A lone tyrosine is the only aromatic residue in a largely polar site on the target, a nuclear transport factor 2 family protein from Chelativorans xinjiangense. It lies on a strand, near loops rich in glutamine and threonine.

Target sequence: MSELGLEQLEQWLAGYKHSWEKQDVDAFVSLYTDDAVYVDRPFSEPVQARDFHRFWTELATRQAQNHIEFEVLGVNGPVGIAHFRANYYRTTTGEHRTGDGIFVLSFDESGRCRVFREWQHWYPVDGKPAR

Starting minibinder, 86 residues: MSEEERKRLRKALKYLARNVGGDADLRNLIQTYLVIEHEPGLSDEERIERLREIAKELGAEEKVEEFVKQLEEVVRNPEKYEEPER

Predicted structure:
Amino acid sequence: MSELGLEQLEQWLAGYKHSWEKQDVDAFVSLYTDDAVYVDRPFSEPVQARDFHRFWTELATRQAQNHIEFEVLGVNGPVGIAHFRANYYRTTTGEHRTGDGIFVLSFDESGRCRVFREWQHWYPVDGKPAR
Amino acid sequence: MSEEERKRLRKALKYLARNVGGDADLRNLIQTYLVIEHEPGLSDEERIERLREIAKELGAEEKVEEFVKQLEEVVRNPEKYEEPER
């Protein structure tokens, strides 16, 4: 896709919101190309599309009452940029968590995401020491 | 129910949530109940009532009775809801 439209980005983000809030793993996987990669933070190992169903199924088991809102920041060629604010409860501890972050998304000609990149901060912090 | 029994229940419910397939509303209710299970001082009846209130907000209220049946089954037969060896 040489030019991503604002409406196309908004439609894709609405699909993400639906899939995450409903924990609809099949809907989540459908947002991406068959060769997509998912990078949830700098320095983490990319998740390959063949693993998306397993990845999101596992993620869904740890989260409940998911909510996310987006603010589109822009589009540039095949790339879309959005800010998100989100919250959920962690099923293993009952802890309420609030997240704030950025998606940088590259799309193909079909309007599916091929590269998903995310920068995210969550409160409370997981208690892991600084590196 | 003892704390050990509650831990076993939560493990079994986590297993069930992983294996519900395409029923997203049922998965969401199971996972919400896991959150409720961590709140101290609730009776089992209060946990179900709390879940019903949240399910209404989530648009999943019609699945609550199915969840209650699943919960009763898990409580009676927790050994059926264990992760297989890998």
């Amino acid at each position: 896709m040489s030019e991503l439209g604002l409406e196309q980005l908004e439609q894709w983000l609405a699909g993400y919101k639906h899939s995450w809030e409903k924990q609809d793993v099949d809907a989540f996987v459908s947002l991406y190309t068959d060769d997509a990669v998912y990078v949830d933070r700098p320095f983490s190992e990319p998740v390959q599309a063949r693993d998306f169903h397993r990845f999101w199924t596992e993620l869904a088991t740890r989260q409940a009452q998911n909510h996310i809102e987006f603010e589109v920041l822009g589009v540039n060629g095949p790339v879309g940029i959005a800010h998100f604010r989100a919250n959920y409860y962690r099923t293993t501890t009952g802890e309420h968590r609030t997240g704030d972050g950025i998606f940088v998304l590259s799309f193909d000609e079909s309007g599916r995401c091929r590269v998903f990149r995310e920068w995210q901060h969550w409160y409370p912090v997981d208690g892991k020491p600084a590196r | 129910m003892s704390e050990e029994e509650r831990k076993r229940l939560r493990k079994a419910l986590k297993y069930l949530a992983r294996n519900v397939g395409g029923d997203a509303d049922l998965r969401n209710l199971i996972q919400t109940y896991l959150v409720i299970e961590h709140e101290p001082g609730l009776s089992d009846e209060e946990r179900i009532e709390r879940l019903r209130e949240i399910a209404k907000e989530l648009g999943a209220e019609e699945k609550v009775e199915e969840f209650v049946k699943q919960l009763e089954e898990v409580v009676r037969n927790p050994e059926k809801y264990e992760e297989p060896e890998r």

All structures and outcomes here are computational predictions, not laboratory measurements.

The binder initially rests mainly on helix 2. Its Arg27 and Gln31 make hydrogen bonds around target Gln23 and Ala60 to Gln63, while its Leu34, Val35 and His38 cover the target from Tyr89 to Gly94. Every change is made in the binder, and each mutant is compared with the parent, the best design so far.

## Mutant 1

Leu58Arg scores level with the parent and is not kept. On helix 3, arginine preserves leucine's backbone hydrogen bond to target Lys22, adds bonds to the backbone of target Glu21 and Asn66, and lies against target Gln65. These extra contacts bring no evident benefit.

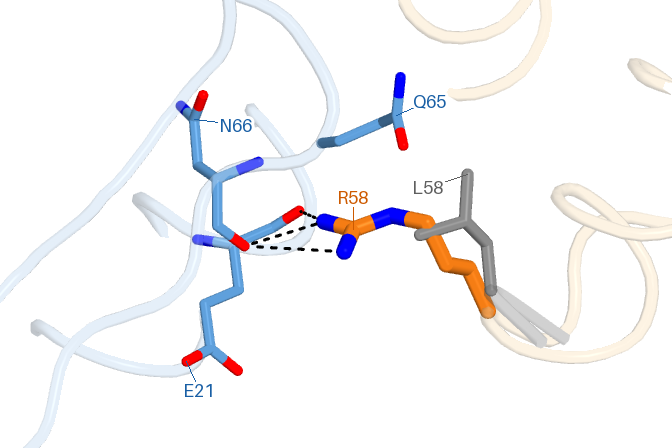
Leu58Arg, with the old side chain gray, the new one orange, and target Glu21, Gln65 and Asn66 blue. Dashes in these pictures mark polar contacts in a single prediction; the text follows the consensus of the predictions, so the two can differ.

## Mutant 2

Arg27Pro + Asn28Asp scores far below the parent. Binder Arg27 originally bonds to the backbone of target Gln23, and binder Asn28 grazes target Glu21, Gln23 and Gln65. The mutant cannot be placed reliably. Proline may distort helix 2, and aspartate may repel target Glu21, but their effects are not separated.

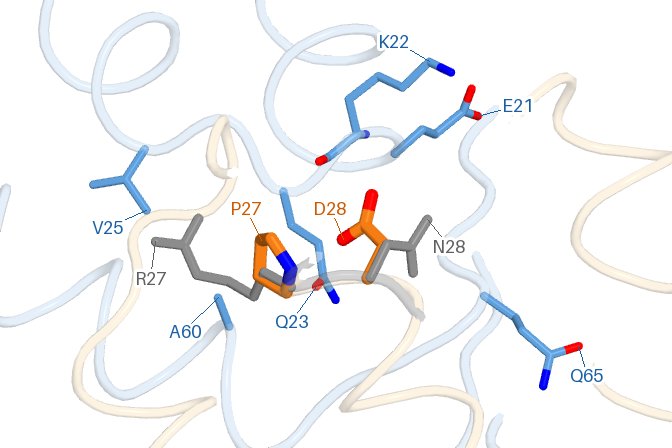
Arg27Pro + Asn28Asp laid onto the parent's pose, near target Glu21, Gln23 and Gln65.

## Mutant 3

With Thr32His + Val35Tyr, the score falls far below the parent's. On helix 2, Thr32 originally rests against target Gln65, and Val35 against target Tyr89 and Thr91. The mutant's position is uncertain, so crowding by either new ring is only a possible explanation.

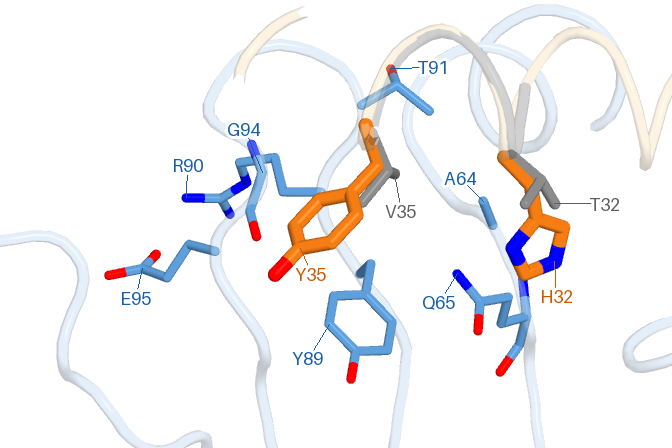
Thr32His + Val35Tyr laid onto the parent's pose, near target Gln65, Tyr89 and Thr91.

## Mutant 4

Glu37Leu + Leu58Arg scores above the parent, and both changes carry forward. Binder Arg58 again reaches target Gln65 and the backbone of Glu21 and Asn66. Position 37, on helix 2, has no persistent target contact before or after. Because Leu58Arg alone is neutral, Leu37 appears to matter, alone or with arginine. The contacts do not explain why, though leucine might stabilize the binder's fold.

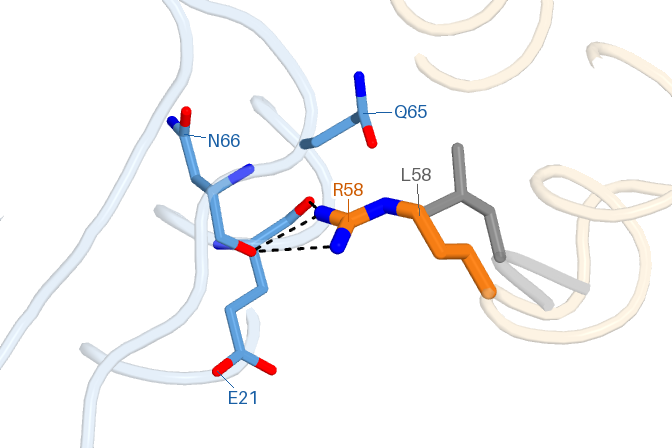
The Leu58Arg change beside target Glu21, Gln65 and Asn66.

## Mutant 5

Gln31Asn scores far above the parent and replaces it. In the middle of helix 2, glutamine bonds to the backbone of target Ala60 and Thr61. Asparagine keeps the Ala60 bond and the contact with target Thr91, bonds to target Gln23 and the Gln63 backbone, and touches target Ala64. Binder Lys14 and Arg18 also settle against target Thr61 and Glu58, respectively. An amide shorter by one methylene probably fits these polar groups better.

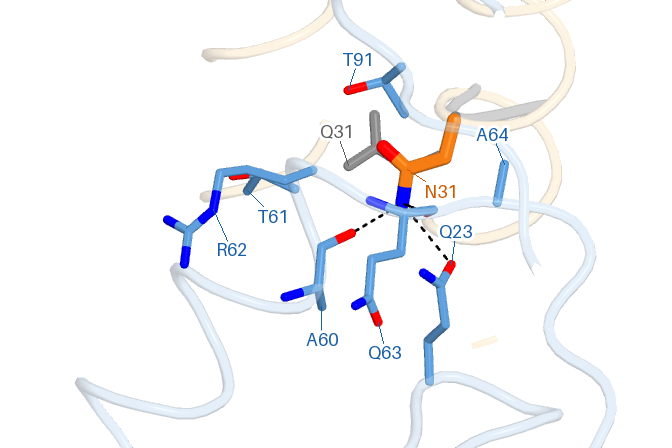
Gln31Asn among target Gln23, Ala60, Gln63, Ala64 and Thr91.

## Mutant 6

Gln70Glu leaves the score essentially unchanged, and the parent stays. Neither residue at this helix 4 position makes lasting contact with the target, which may explain why the added charge is tolerated.

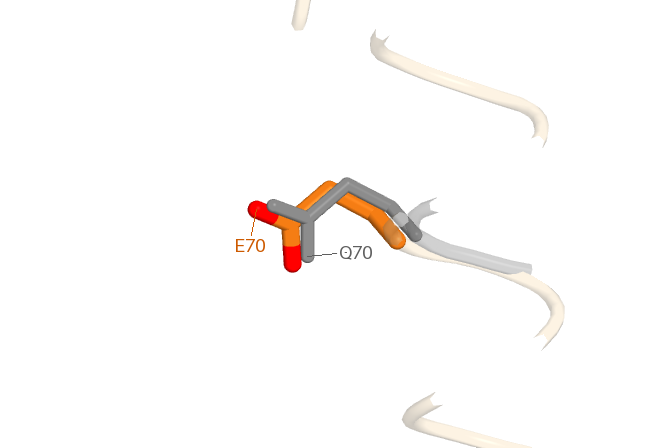
Gln70Glu, with no target residue close enough to draw.

## Mutant 7

Val35Tyr + Arg58Ile scores far below the parent. Binder Tyr35 still touches target Tyr89 but trades Thr91 for Gly94. Binder Ile58 replaces arginine's contacts with a backbone bond to target Lys22. Binder Asn31 also loses its hold on target Gln63, Ala64 and Thr91, suggesting that the changes together displace helix 2.

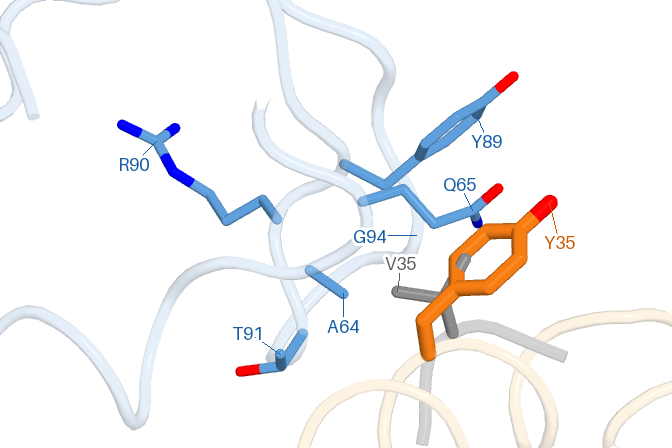
The Val35Tyr change beside target Tyr89, Thr91 and Gly94.

## Mutant 8

The score of Asn31Thr + Leu34Lys lies far below the parent's, and no dependable pose emerges. Threonine lacks the amide with which binder Asn31 links target Gln23, Ala60 and Gln63. Lysine puts a charge where binder Leu34 covers target Thr91. Either change could be responsible.

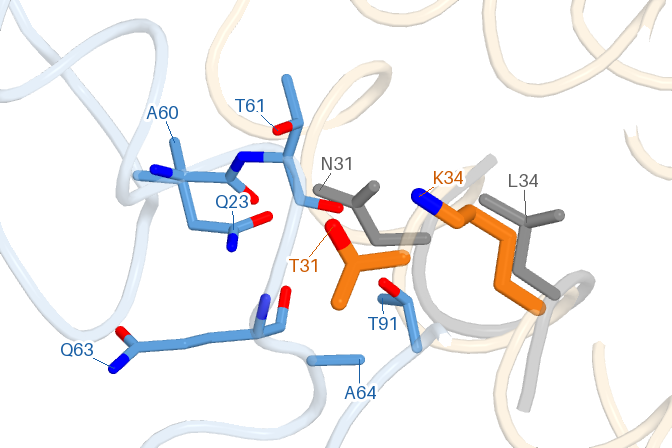
Asn31Thr + Leu34Lys laid onto the parent's pose, near target Gln23, Ala60, Gln63 and Thr91.

## Mutant 9

Lys14Thr + Asn28Gln scores above the parent, and both changes are kept. On helix 1, Thr14 only brushes target Thr61, against which lysine rests. On helix 2, Gln28 lies against target Gln23, whereas asparagine bonds to the backbone of target Glu21. The contacts offer no clear explanation. Glutamine's greater helix preference may help, but neither change is tested alone.

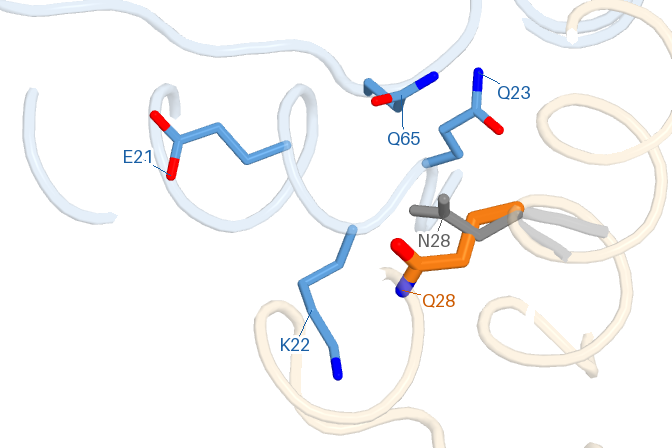
The Asn28Gln change near target Glu21, Lys22 and Gln23.

## Mutant 10

Ala24Ser + Leu34Thr scores on a par with the parent and is set aside. Both helix 2 positions keep their partners, target Asp24 and Thr91 respectively, so small hydroxyl side chains seem acceptable. Binder Gln28 gains contact with target Lys22, while binder Arg10 loses its bond to target Thr91 and binder Arg18 its packing against target Glu58.

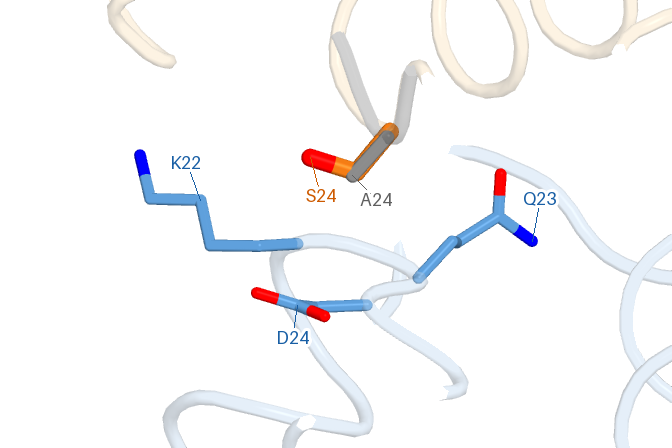
The Ala24Ser change near target Lys22, Gln23 and Asp24.

## Mutant 11

Val35Glu drops the score far below the parent's. Valine sits against target Tyr89 and Thr91, whereas the glutamate mutant has no well-defined placement. A longer, charged side chain probably suits the ring and methyl group poorly, since a carboxylate is costly to remove from water.

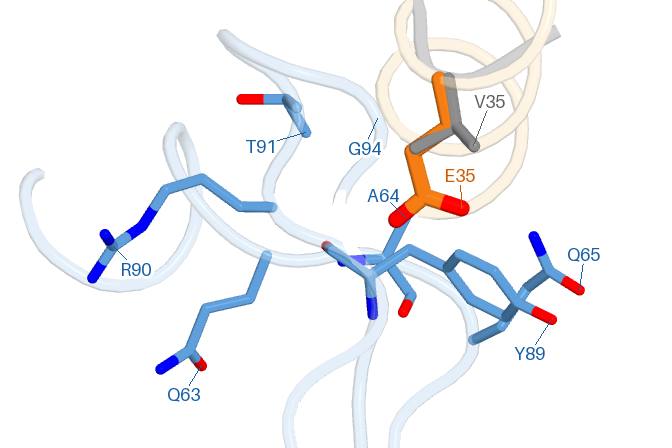
Val35Glu laid onto the parent's pose, near target Gln65, Tyr89 and Thr91.

## Mutant 12

Val35Met scores below the parent. Methionine retains target Tyr89 but leaves Thr91 for Ala64 and Gln65. Binder Thr32 loses contact with target Gln65, although binder Arg10 gains target Thr92. Hydrophobicity alone appears insufficient, and every replacement tried is consistent with a preference for valine's compact shape.

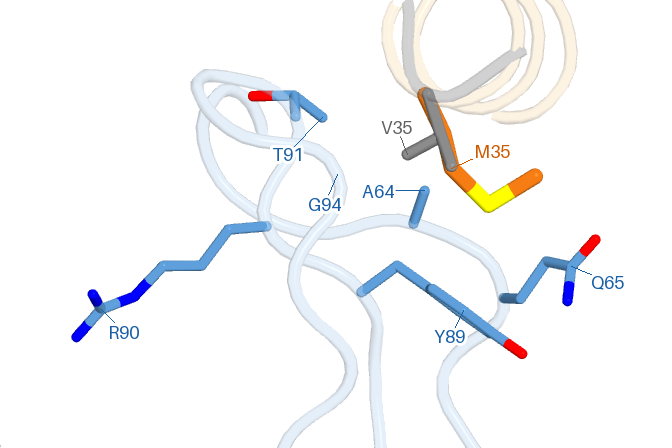
Val35Met among target Ala64, Gln65, Tyr89 and Thr91.

## Mutant 13

Arg27Leu + Gln28Leu scores far below the parent. Binder Leu27 still touches target Gln23 but cannot supply arginine's hydrogen bond, and position 28 turns from target Gln23 to Lys22. Binder Arg58 gains a bond to the backbone of target Gln65, while binder Arg10 loses its bond to target Thr91. This polar patch seems ill suited to the leucine pair.

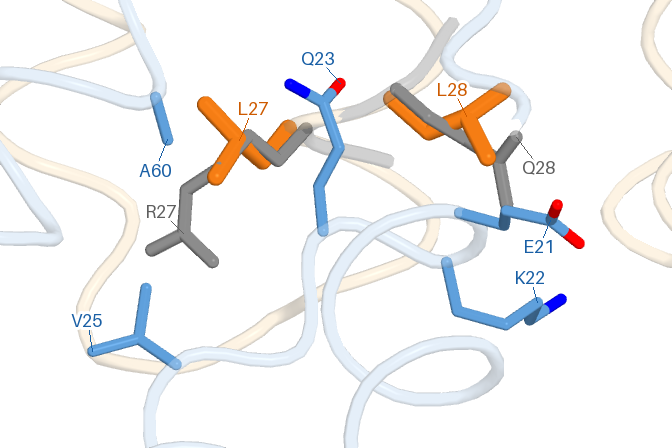
Arg27Leu + Gln28Leu near target Glu21, Lys22 and Gln23.

## Mutant 14

Gln28Asn + Arg58Leu, which restores two starting residues, scores below the parent. Binder Asn28 keeps contact with target Gln23. Binder Leu58 regains its backbone bond to target Lys22 but gives up target Glu21, Gln65 and Asn66. That loss is an uncertain explanation, because Leu58Arg alone is neutral in the starting design and position 28 changes too.

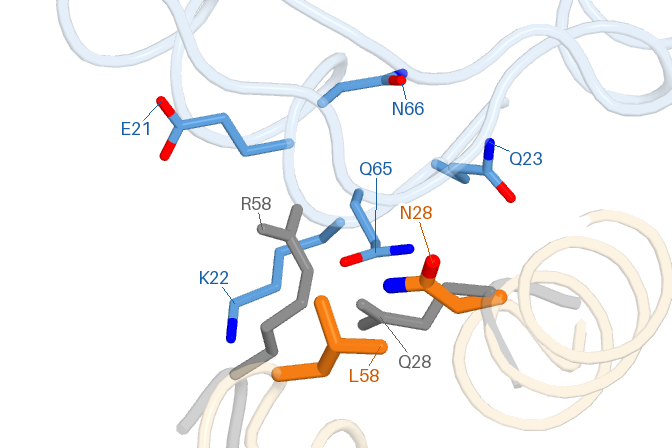
Gln28Asn + Arg58Leu near target Glu21, Gln23, Gln65 and Asn66.

## Mutant 15

Ala24Val scores about the same as the parent and is not adopted. Both side chains rest on target Asp24, while binder Gln28 shifts from target Gln23 to Lys22 and binder Arg18 gains target Thr61. Position 24 appears to tolerate modest variation.

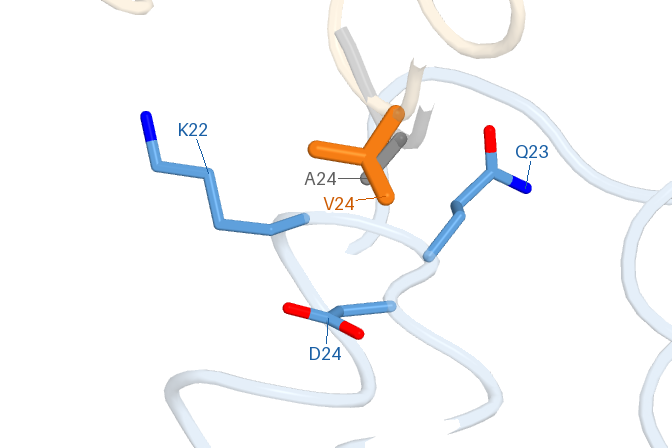
Ala24Val beside target Lys22, Gln23 and Asp24.

## Mutant 16

For Arg10Gln + Arg27His, the score is below the parent's. On helix 1, Gln10 preserves the bond to the backbone of target Thr91. Binder His27 leaves target Gln23 for Ala60, and binder His38 loses its bond to target Thr93. Histidine may lack arginine's reach, although an effect from position 10 cannot be excluded.

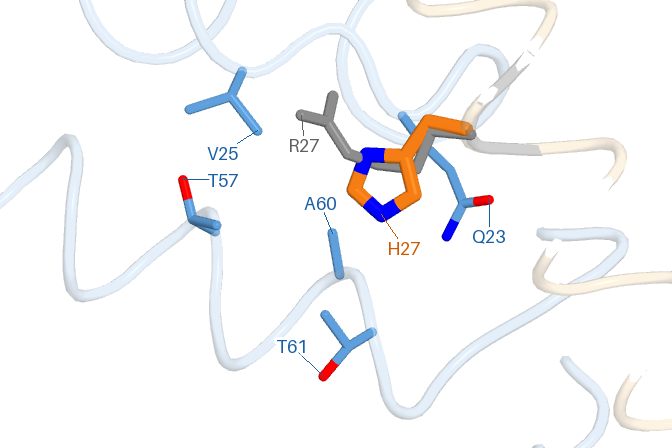
The Arg27His change near target Gln23, Ala60 and Thr61.

## Final design

Mutant 9 is the overall best. It carries Lys14Thr + Asn28Gln + Gln31Asn + Glu37Leu + Leu58Arg, scores far above the starting design and has a confidently predicted interface.

Final sequence: MSEEERKRLRKALTYLARNVGGDADLRQLINTYLVILHEPGLSDEERIERLREIAKERGAEEKVEEFVKQLEEVVRNPEKYEEPER

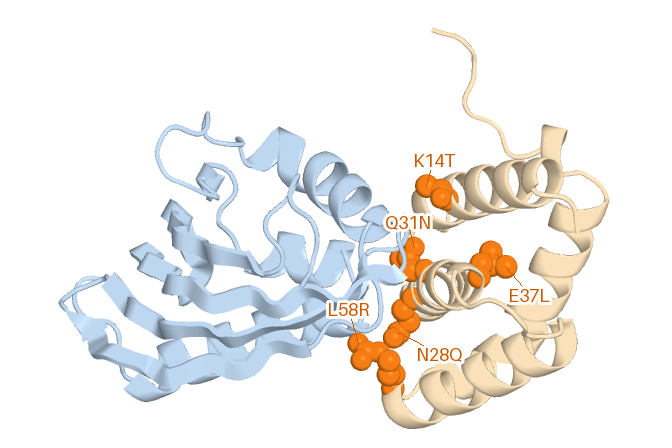
The final complex, with the target pale blue, the binder pale orange and side chains that differ from the start as orange spheres.

The predictions favor a helix that offers hydrogen bonds to the target's exposed backbone and a compact nonpolar group to its tyrosine. The clearest preferences are a short amide, Asn31, linking target Gln23, Ala60 and Gln63, and Val35 against target Tyr89 and Thr91.

Paired changes lend weaker support to a long donor, Arg27, and a polar Gln28 beside target Gln23, and to Arg58 near target Glu21 and Asn66, accompanied by binder Leu37. Binder His38 bonds to the target backbone from Thr91 to Thr93, binder Arg18 and Asp25 form salt bridges with target Glu58 and Lys22, and binder Thr32 and Ile54 meet target Gln65, but none is tested individually. Binder positions 24, 34 and 70 accept some variation.

The predictions disfavor longer or charged side chains at binder position 35 and glutamine at 31. They also disfavor the combinations that remove Arg27 or put threonine at 31 with lysine at 34.